Variants of a minibinder against a Schistosoma LRRcap domain-containing protein

Our target is an LRRcap domain-containing protein from Schistosoma, or possibly one domain of it.

Target sequence: MTYMTLLQRIELERGKREPGEITELNLDNSKSVDIEGLTDEYSSLEVLSMMNVGLQSLAGLPCLASLKNLELSNNLISGGLDALLKCPNIEQLNLSSNKIESMDVLIPLAKLSELKSLDLGNCPVTATENYRKKAFAMIPSLKYLDGLDENNEEEVFGNDFLNGGLDEEADGVDEADEEDDEGSDEEDECDDEIGIEALQQSGELEDDEDDYAPGKYCS

Starting binder: SSLLAEIKREYPDPVDFLNYMKERIKIKVVERGVPPGERMRMAYELFGYVERKYLRGELTDEIVRLFQ

The predicted pose of the binder on its target:
Amino acid sequence: MTYMTLLQRIELERGKREPGEITELNLDNSKSVDIEGLTDEYSSLEVLSMMNVGLQSLAGLPCLASLKNLELSNNLISGGLDALLKCPNIEQLNLSSNKIESMDVLIPLAKLSELKSLDLGNCPVTATENYRKKAFAMIPSLKYLDGLDENNEEEVFGNDFLNGGLDEEADGVDEADEEDDEGSDEEDECDDEIGIEALQQSGELEDDEDDYAPGKYCS
Amino acid sequence: SSLLAEIKREYPDPVDFLNYMKERIKIKVVERGVPPGERMRMAYELFGYVERKYLRGELTDEIVRLFQ
């Protein structure tokens, strides 16, 4: 099977739904040098992933008024981040493993007033002198850069997947709730939630990605 | 190191490794009963955590095992 274009992948993921019904799109491992096939009709889209697409440009990114999470890791993006201003409510932006070389490229992100988390790991820009200090100063809204806050402390996740022996201080570990959901597996049965046996793989992969890909989707 | 080393041997290219982990995370999100409307957001959070650990050389067998 050859690689699916971004346009073809959007049509596949959308199916018979109207663009305005869709809150999440996974377009990972499709192929395009720029963005094609998205329109401002995707007015409810909150999570968009385009990992490993070969994007060199964000040209064609429409106004996505509801977009909060944008994954663009493992692409070839080196600039043109002013295009992201069409998506003013972005809260989380992953640009890791791209070709961003200069702090100047990041200047447009200062205008994303809701941006809380930015990932630039494995980009050349991270070798900049005082990279972290400069980024936090440049982007006033930013709380986490590459998963760490200004004090180099990791973001605390409030989900049960990570509580089973990873970083354990999460105040969200208990959920701090009084609900007595009897028999609930997410109720902490008051012991170790190792999760490994509860997380055992089923062997079933999600079909939307299996339909496209040999291993590394680009090769 | 054995589990992570074995997976890295099968997926030596970083993108292939990350794709493998993303698929495992998607499967586990479903197996744990996450509601359909929250699955991609939850998977995205978990994948971002795994990716960051991987890029920093901090990924461990314990973390990987959560998604096997």
């Amino acid at each position: 099977m050859t690689y699916m274009t971004l346009l073809q992948r959007i049509e596949l993921e959308r199916g018979k739904r109207e663009p305005g019904e869709i809150t999440e799109l996974n377009l990972d491992n499709s192929k395009s040098v720029d963005i094609e096939g998205l329109t401002d009709e995707y007015s409810s889209l909150e999570v968009l992933s385009m990992m490993n697409v070969g994007l060199q440009s964000l040209a064609g990114l429409p106004c996505l008024a509801s977009l909060k999470n944008l994954e663009l890791s493992n692409n070839l993006i080196s600039g043109g981040l002013d295009a992201l201003l069409k998506c003013p409510n972005i809260e989380q932006l992953n640009l890791s493993s791209n070709k961003i070389e200069s702090m100047d490229v990041l200047i447009p992100l200062a205008k994303l007033s809701e941006l809380k988390s930015l990932d630039l790991g494995n980009c050349p820009v991270t070798a900049t002198e005082n990279y972290r200090k400069k980024a936090f100063a440049m982007i006033p809204s930013l709380k986490y850069l590459d998963g760490l806050d200004e004090n180099n402390e990791e973001e605390v996740f409030g989900n049960d997947f990570l509580n089973g022996g990873l970083d354990e201080e999460a105040d969200g570990v208990d959920e701090a709730d009084e609900e007595d959901d009897e028999g609930s597996d997410e109720e902490d049965e008051c012991d170790d939630e190792i999760g490994i046996e509860a997380l055992q793989q089923s062997g079933e992969l999600e079909d939307d990605e299996d339909d496209y890909a040999p291993g590394k989707y680009c090769s | 190191s054995s589990l992570l080393a074995e997976i890295k041997r099968e997926y030596p290219d970083p993108v292939d490794f990350l794709n493998y982990m993303k698929e495992r995370i998607k499967i586990k999100v479903v197996e744990r009963g996450v509601p359909p409307g929250e699955r991609m957001r939850m998977a995205y959070e978990l994948f971002g955590y795994v990716e960051r650990k991987y890029l920093r050389g901090e990924l461990t067998d314990e973390i990987v095992r959560l998604f096997q």

Every structure here, and every judgment about binding, comes from computation rather than measurement.

(1) We begin with two swaps in the binder, Glu31 to Arg and Arg52 to His. The predicted verdict is greatly reduced binding, so the start remains our working design. Glu31, on helix 2, has no steady partner, but Arg52, on helix 3, forms a salt bridge with target Asp119. A shorter, mostly neutral histidine would probably lose that bridge, though the variant cannot be placed reliably enough to check.

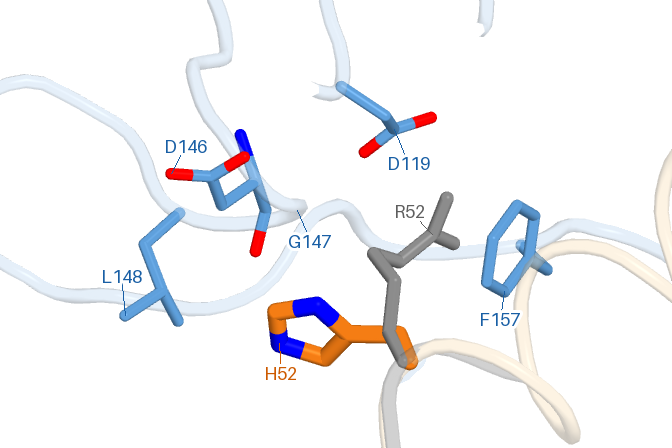
Arg52 to His, overlaid on the earlier pose near target Asp119, Asp146 and Gly147, with the old side chain gray, the new one orange and target residues blue. The close-ups each come from a single predicted structure, whose polar contacts are dashed; the description keeps to bonds found in a majority of the models.

(2) Next come Glu45 to Gln and Glu51 to Gln, both on helix 3. In this model they appear to improve binding, and this becomes the working design. Position 45 still rests against target Phe157. Position 51 keeps its hydrogen bonds to target Ser73 and Asn94 and trades target Ser96 for Asn74. Removing a negative charge beside target Glu71 may help, but neither swap is tested alone.

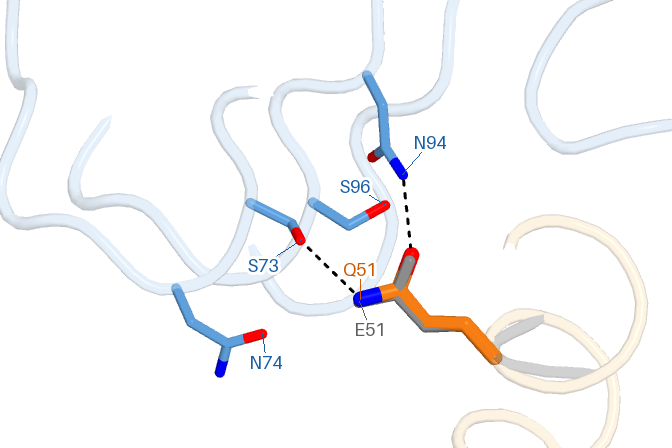
Glu51 to Gln, with target Ser73, Asn74, Asn94 and Ser96.

(3) Binding after Ser1 to Asn, Tyr44 to Trp and Tyr49 to Val is predicted to be about the same, so the working design stands. Position 1 has no steady contact. Tryptophan leans on target Gln92, giving up tyrosine's hydrogen bonds to target Asn26, Asp28 and Ser49. The smaller valine keeps target Phe157 but loses Leu162. The contacts don't explain why these losses cost so little.

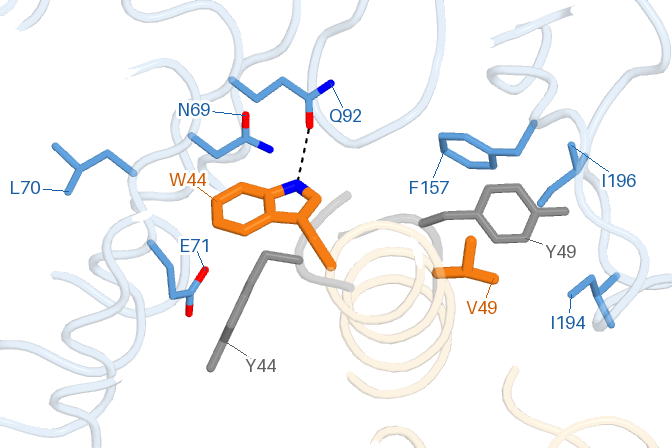
Tyr44 to Trp and Tyr49 to Val, with target Glu71, Gln92 and Phe157.

(4) For Glu23 to Met and Met40 to Leu, the computed verdict is reduced binding, and we keep neither. Position 23 stays clear of the target. Met40, on helix 3, lies across target strand residues Glu24, Leu25, Asn26 and Val47; in a different pose, leucine reaches only the first and last. Perhaps a long, flexible side chain follows this surface better than a branched one.

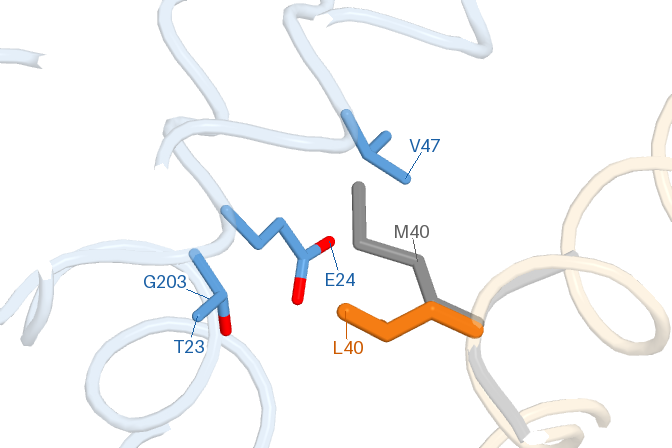
Met40 to Leu, with target Glu24 and Val47.

(5) Now take Val15 to Tyr, Arg32 to His and Arg41 to Lys. The modelled binder appears no better or worse at binding, so we set them aside. The pose changes, and tyrosine adds packing on target Met51 and hydrogen bonds to target Asn29 and Asn74. Histidine keeps target Phe161 but loses arginine's hydrogen bond to the backbone of target Asp160. Position 41 only grazes the surface. Gains and losses may cancel.

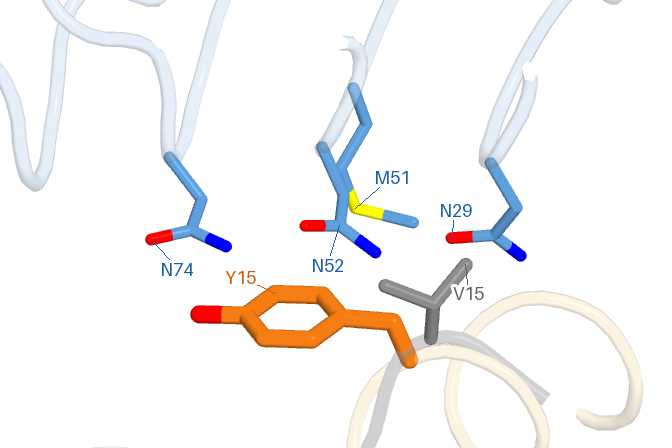
Val15 to Tyr, with target Asn29, Met51, Asn52 and Asn74.

(6) Binding after Glu10 to Lys, Lys22 to Leu and Gln51 to Glu is expected to be stronger, and all three enter the working design. Position 10, on helix 1, has no steady partner. Leu22, on helix 2, gives up lysine's salt bridge to target Asp28 and only brushes target Met51. Glu51 again hydrogen-bonds to target Ser73, Asn94 and Ser96. Nothing in these contacts clearly accounts for the gain.

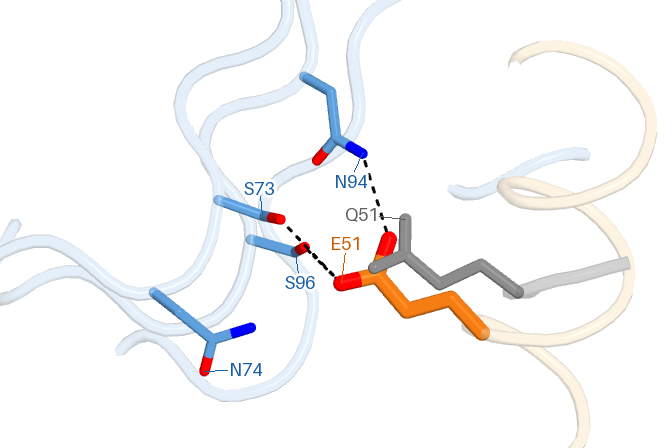
Gln51 to Glu, with target Ser73, Asn74, Asn94 and Ser96.

(7) On Ile7 to Met, Val29 to Ile and Phe67 to His, the predicted verdict is sharply reduced binding, and we drop the variant. Position 7 stays off the interface. Val29 and Phe67, from helices 2 and 4, both press against target Phe161, and in the new pose neither replacement holds any steady contact. Disturbed hydrophobic packing around that ring is a plausible cause, though we cannot single out one swap.

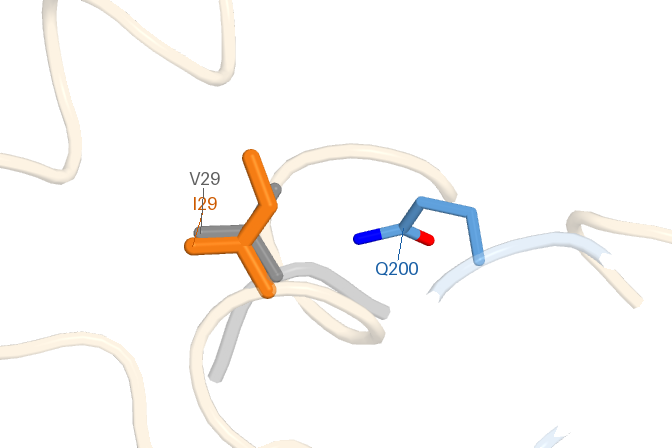
Val29 to Ile, with target Gln200.

(8) In this model, Leu3 to Val with Arg32 to Ser appears to leave the binder far worse at binding, so the working design stays. Position 3 has no steady contact either way. Arg32 lies against target Phe161, whereas serine hardly reaches it and the binder sits differently. Arginine's long side chain may provide cover for the ring that serine cannot.

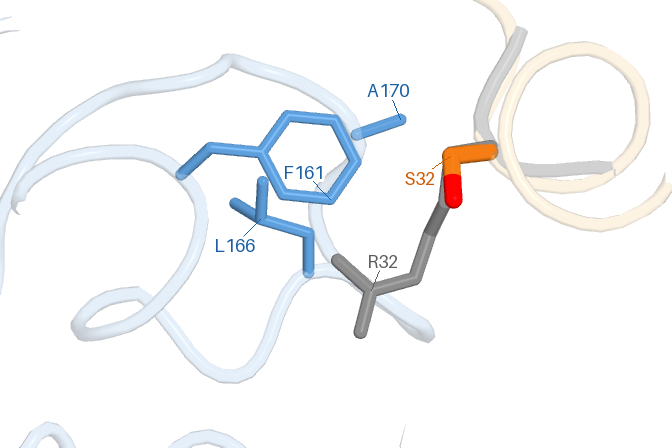
Arg32 to Ser, with target Phe161, Leu166 and Ala170.

(9) Binding after Arg32 to Leu and Leu55 to Phe is computed to be much weaker, and both are discarded. Beforehand, Arg32 meets target Phe161 and Leu55 meets target Asn122; afterwards we have no trustworthy pose to read. Hydrophobicity alone may not suffice at position 32, or phenylalanine may be too bulky at 55.

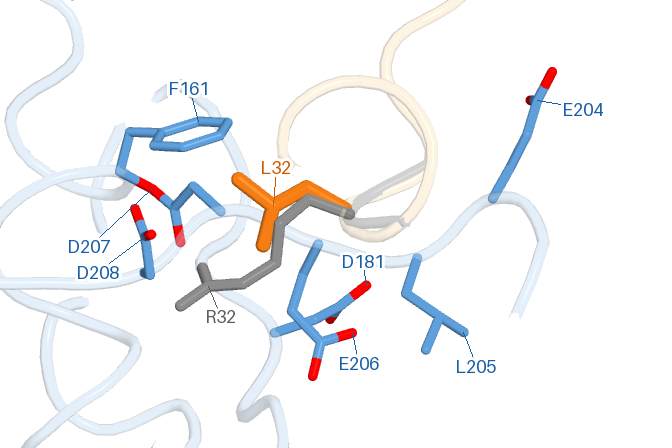
Arg32 to Leu, overlaid on the earlier pose near target Phe161.

(10) For Arg41 to Lys and Glu51 to Gln, the modelled verdict is improved binding, and this is our new working design. Position 41 still only skims the target. Gln51 hydrogen-bonds to target Asn74 in place of Ser73, Asn94 and Ser96. As the pose shifts, binder Val34, Met42 and Phe47 gain packing on target Phe161, Gly158 and Glu71, respectively. A neutral amide may let helix 3 settle better, although the lysine could also contribute.

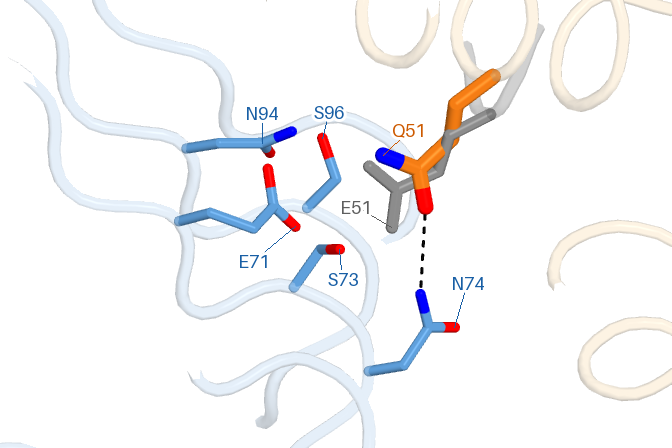
Glu51 to Gln, with target Glu71, Ser73, Asn74, Asn94 and Ser96.

(11) Lys28 to His and Pro35 to Asp appear, in the model, to leave binding much as it is, so neither is carried forward. Position 35, in a loop, holds no steady contact. Lys28 rests on target Phe161, while histidine just grazes it, and binder Val29 loses the ring too. Some loosening here seems tolerable.

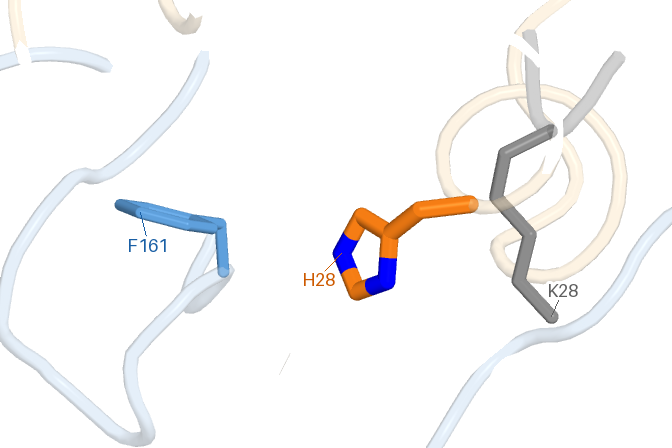
Lys28 to His, with target Phe161.

(12) After Val29 to Tyr and Pro35 to Ile, predicted binding is far weaker, and we keep the working design. Position 35 still has no partner. Tyrosine, like valine, meets target Phe161, but binder Lys28 and Arg32 both lose their hold on it. The larger side chain may crowd out its neighbours, though an effect on the loop is also possible.

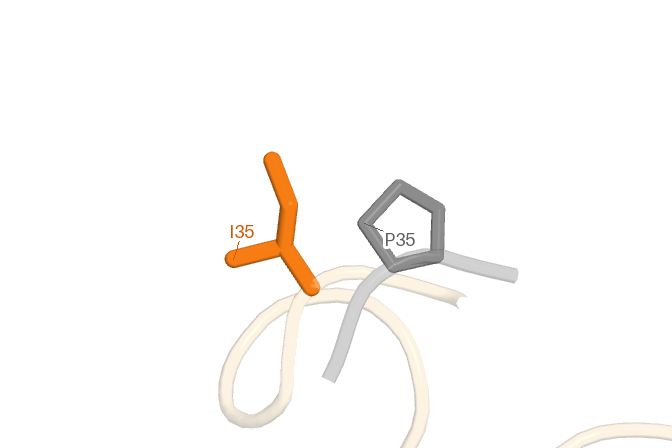
Pro35 to Ile, with no target residue near enough to draw.

(13) The computed verdict on Ala5 to Glu and Lys26 to Arg is essentially unchanged binding, so we adopt neither. Position 5 remains off the interface. Lys26 lightly touches target Asn26, while arginine forms a salt bridge with target Asp28. That bridge may earn little once the cost of shedding water is paid.

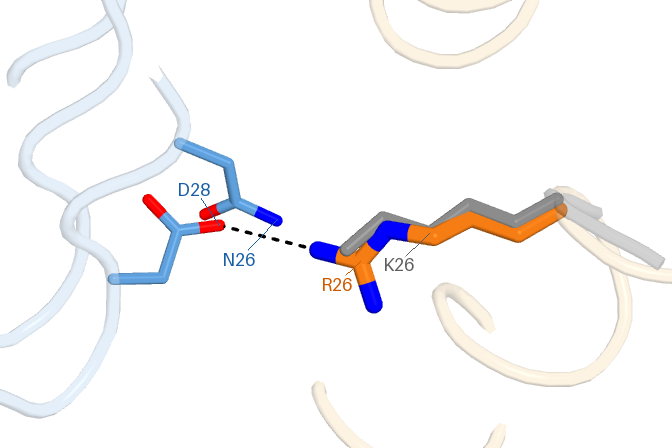
Lys26 to Arg, with target Asn26 and Asp28.

(14) Consider Gln51 to Phe, Arg52 to Glu and Lys53 to Leu. In this model they appear to make binding far worse, and the working design stands. The original residues supply a hydrogen bond to target Asn74 and salt bridges to target Asp119 and Glu154, respectively. No reliable pose emerges, but the two hydrophobic side chains cannot make such bonds, and glutamate would probably repel target Asp119.

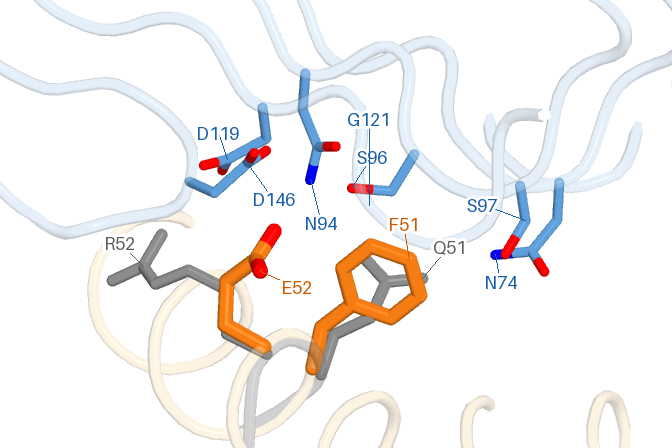
Arg52 to Glu and Gln51 to Phe, overlaid on the earlier pose near target Asn74, Asp119 and Asp146.

(15) Binding after Lys26 to Asp and Leu55 to Gln is expected to be about the same, and we leave both out. Aspartate loses lysine's faint contact with target Asn26. Glutamine preserves leucine's packing on target Asn122 and adds hydrogen bonds to target Ser96 and Ser97, which may simply replace bonds to water.

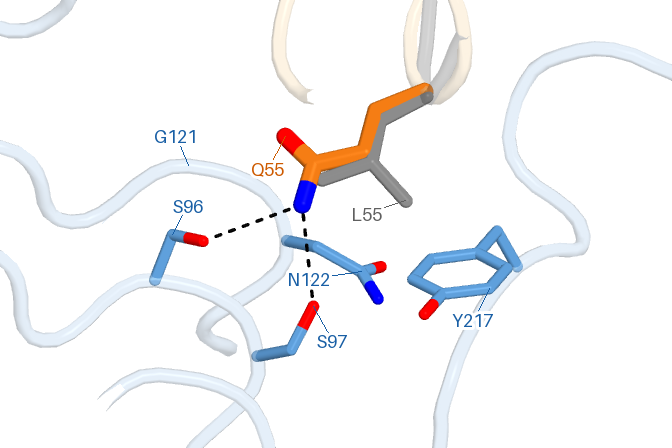
Leu55 to Gln, with target Ser96, Ser97 and Asn122.

The best design overall is variant 10, predicted to bind far better than the start. It carries Glu10 to Lys, Lys22 to Leu, Arg41 to Lys, Glu45 to Gln and Glu51 to Gln.

Its sequence: SSLLAEIKRKYPDPVDFLNYMLERIKIKVVERGVPPGERMKMAYQLFGYVQRKYLRGELTDEIVRLFQ

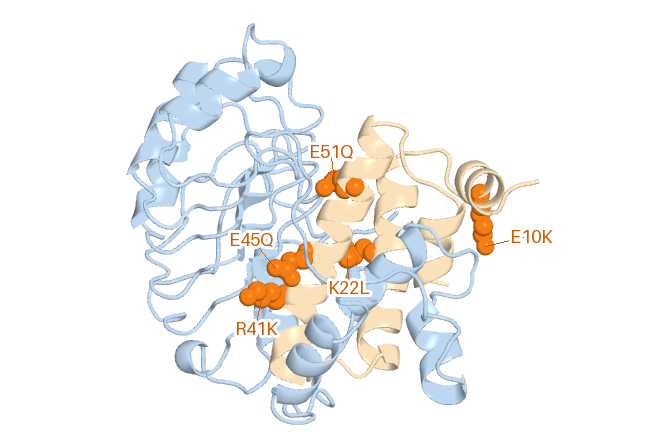
The whole final complex, with the target pale blue, the binder pale orange and side chains that differ from the start as orange spheres.

So what does this target want? The predictions favor close nonpolar packing around its Phe157, Phe161 and Leu162. The binder supplies this with a small Val29 and a long Arg32, supported by Val34, Met42, Leu46, Tyr49 and Leu66. Against the target's strands they favor a flexible Met40, alongside aromatic side chains at 44 and 47. On helix 3 they favor positive Arg52 and Lys53, facing target Asp119 and Glu154, and neutral amides at 45 and 51, although glutamate at 51 also appears in an improved variant.

Binder positions 26, 28, 44 and 49 seem to allow some variation, and a salt bridge to target Asp28 looks optional. Because the swaps always come in groups, each assignment is an inference. With that caution, the predictions argue against enlarging Val29, putting serine or leucine at 32, shortening Met40 or removing the positive charge at 52.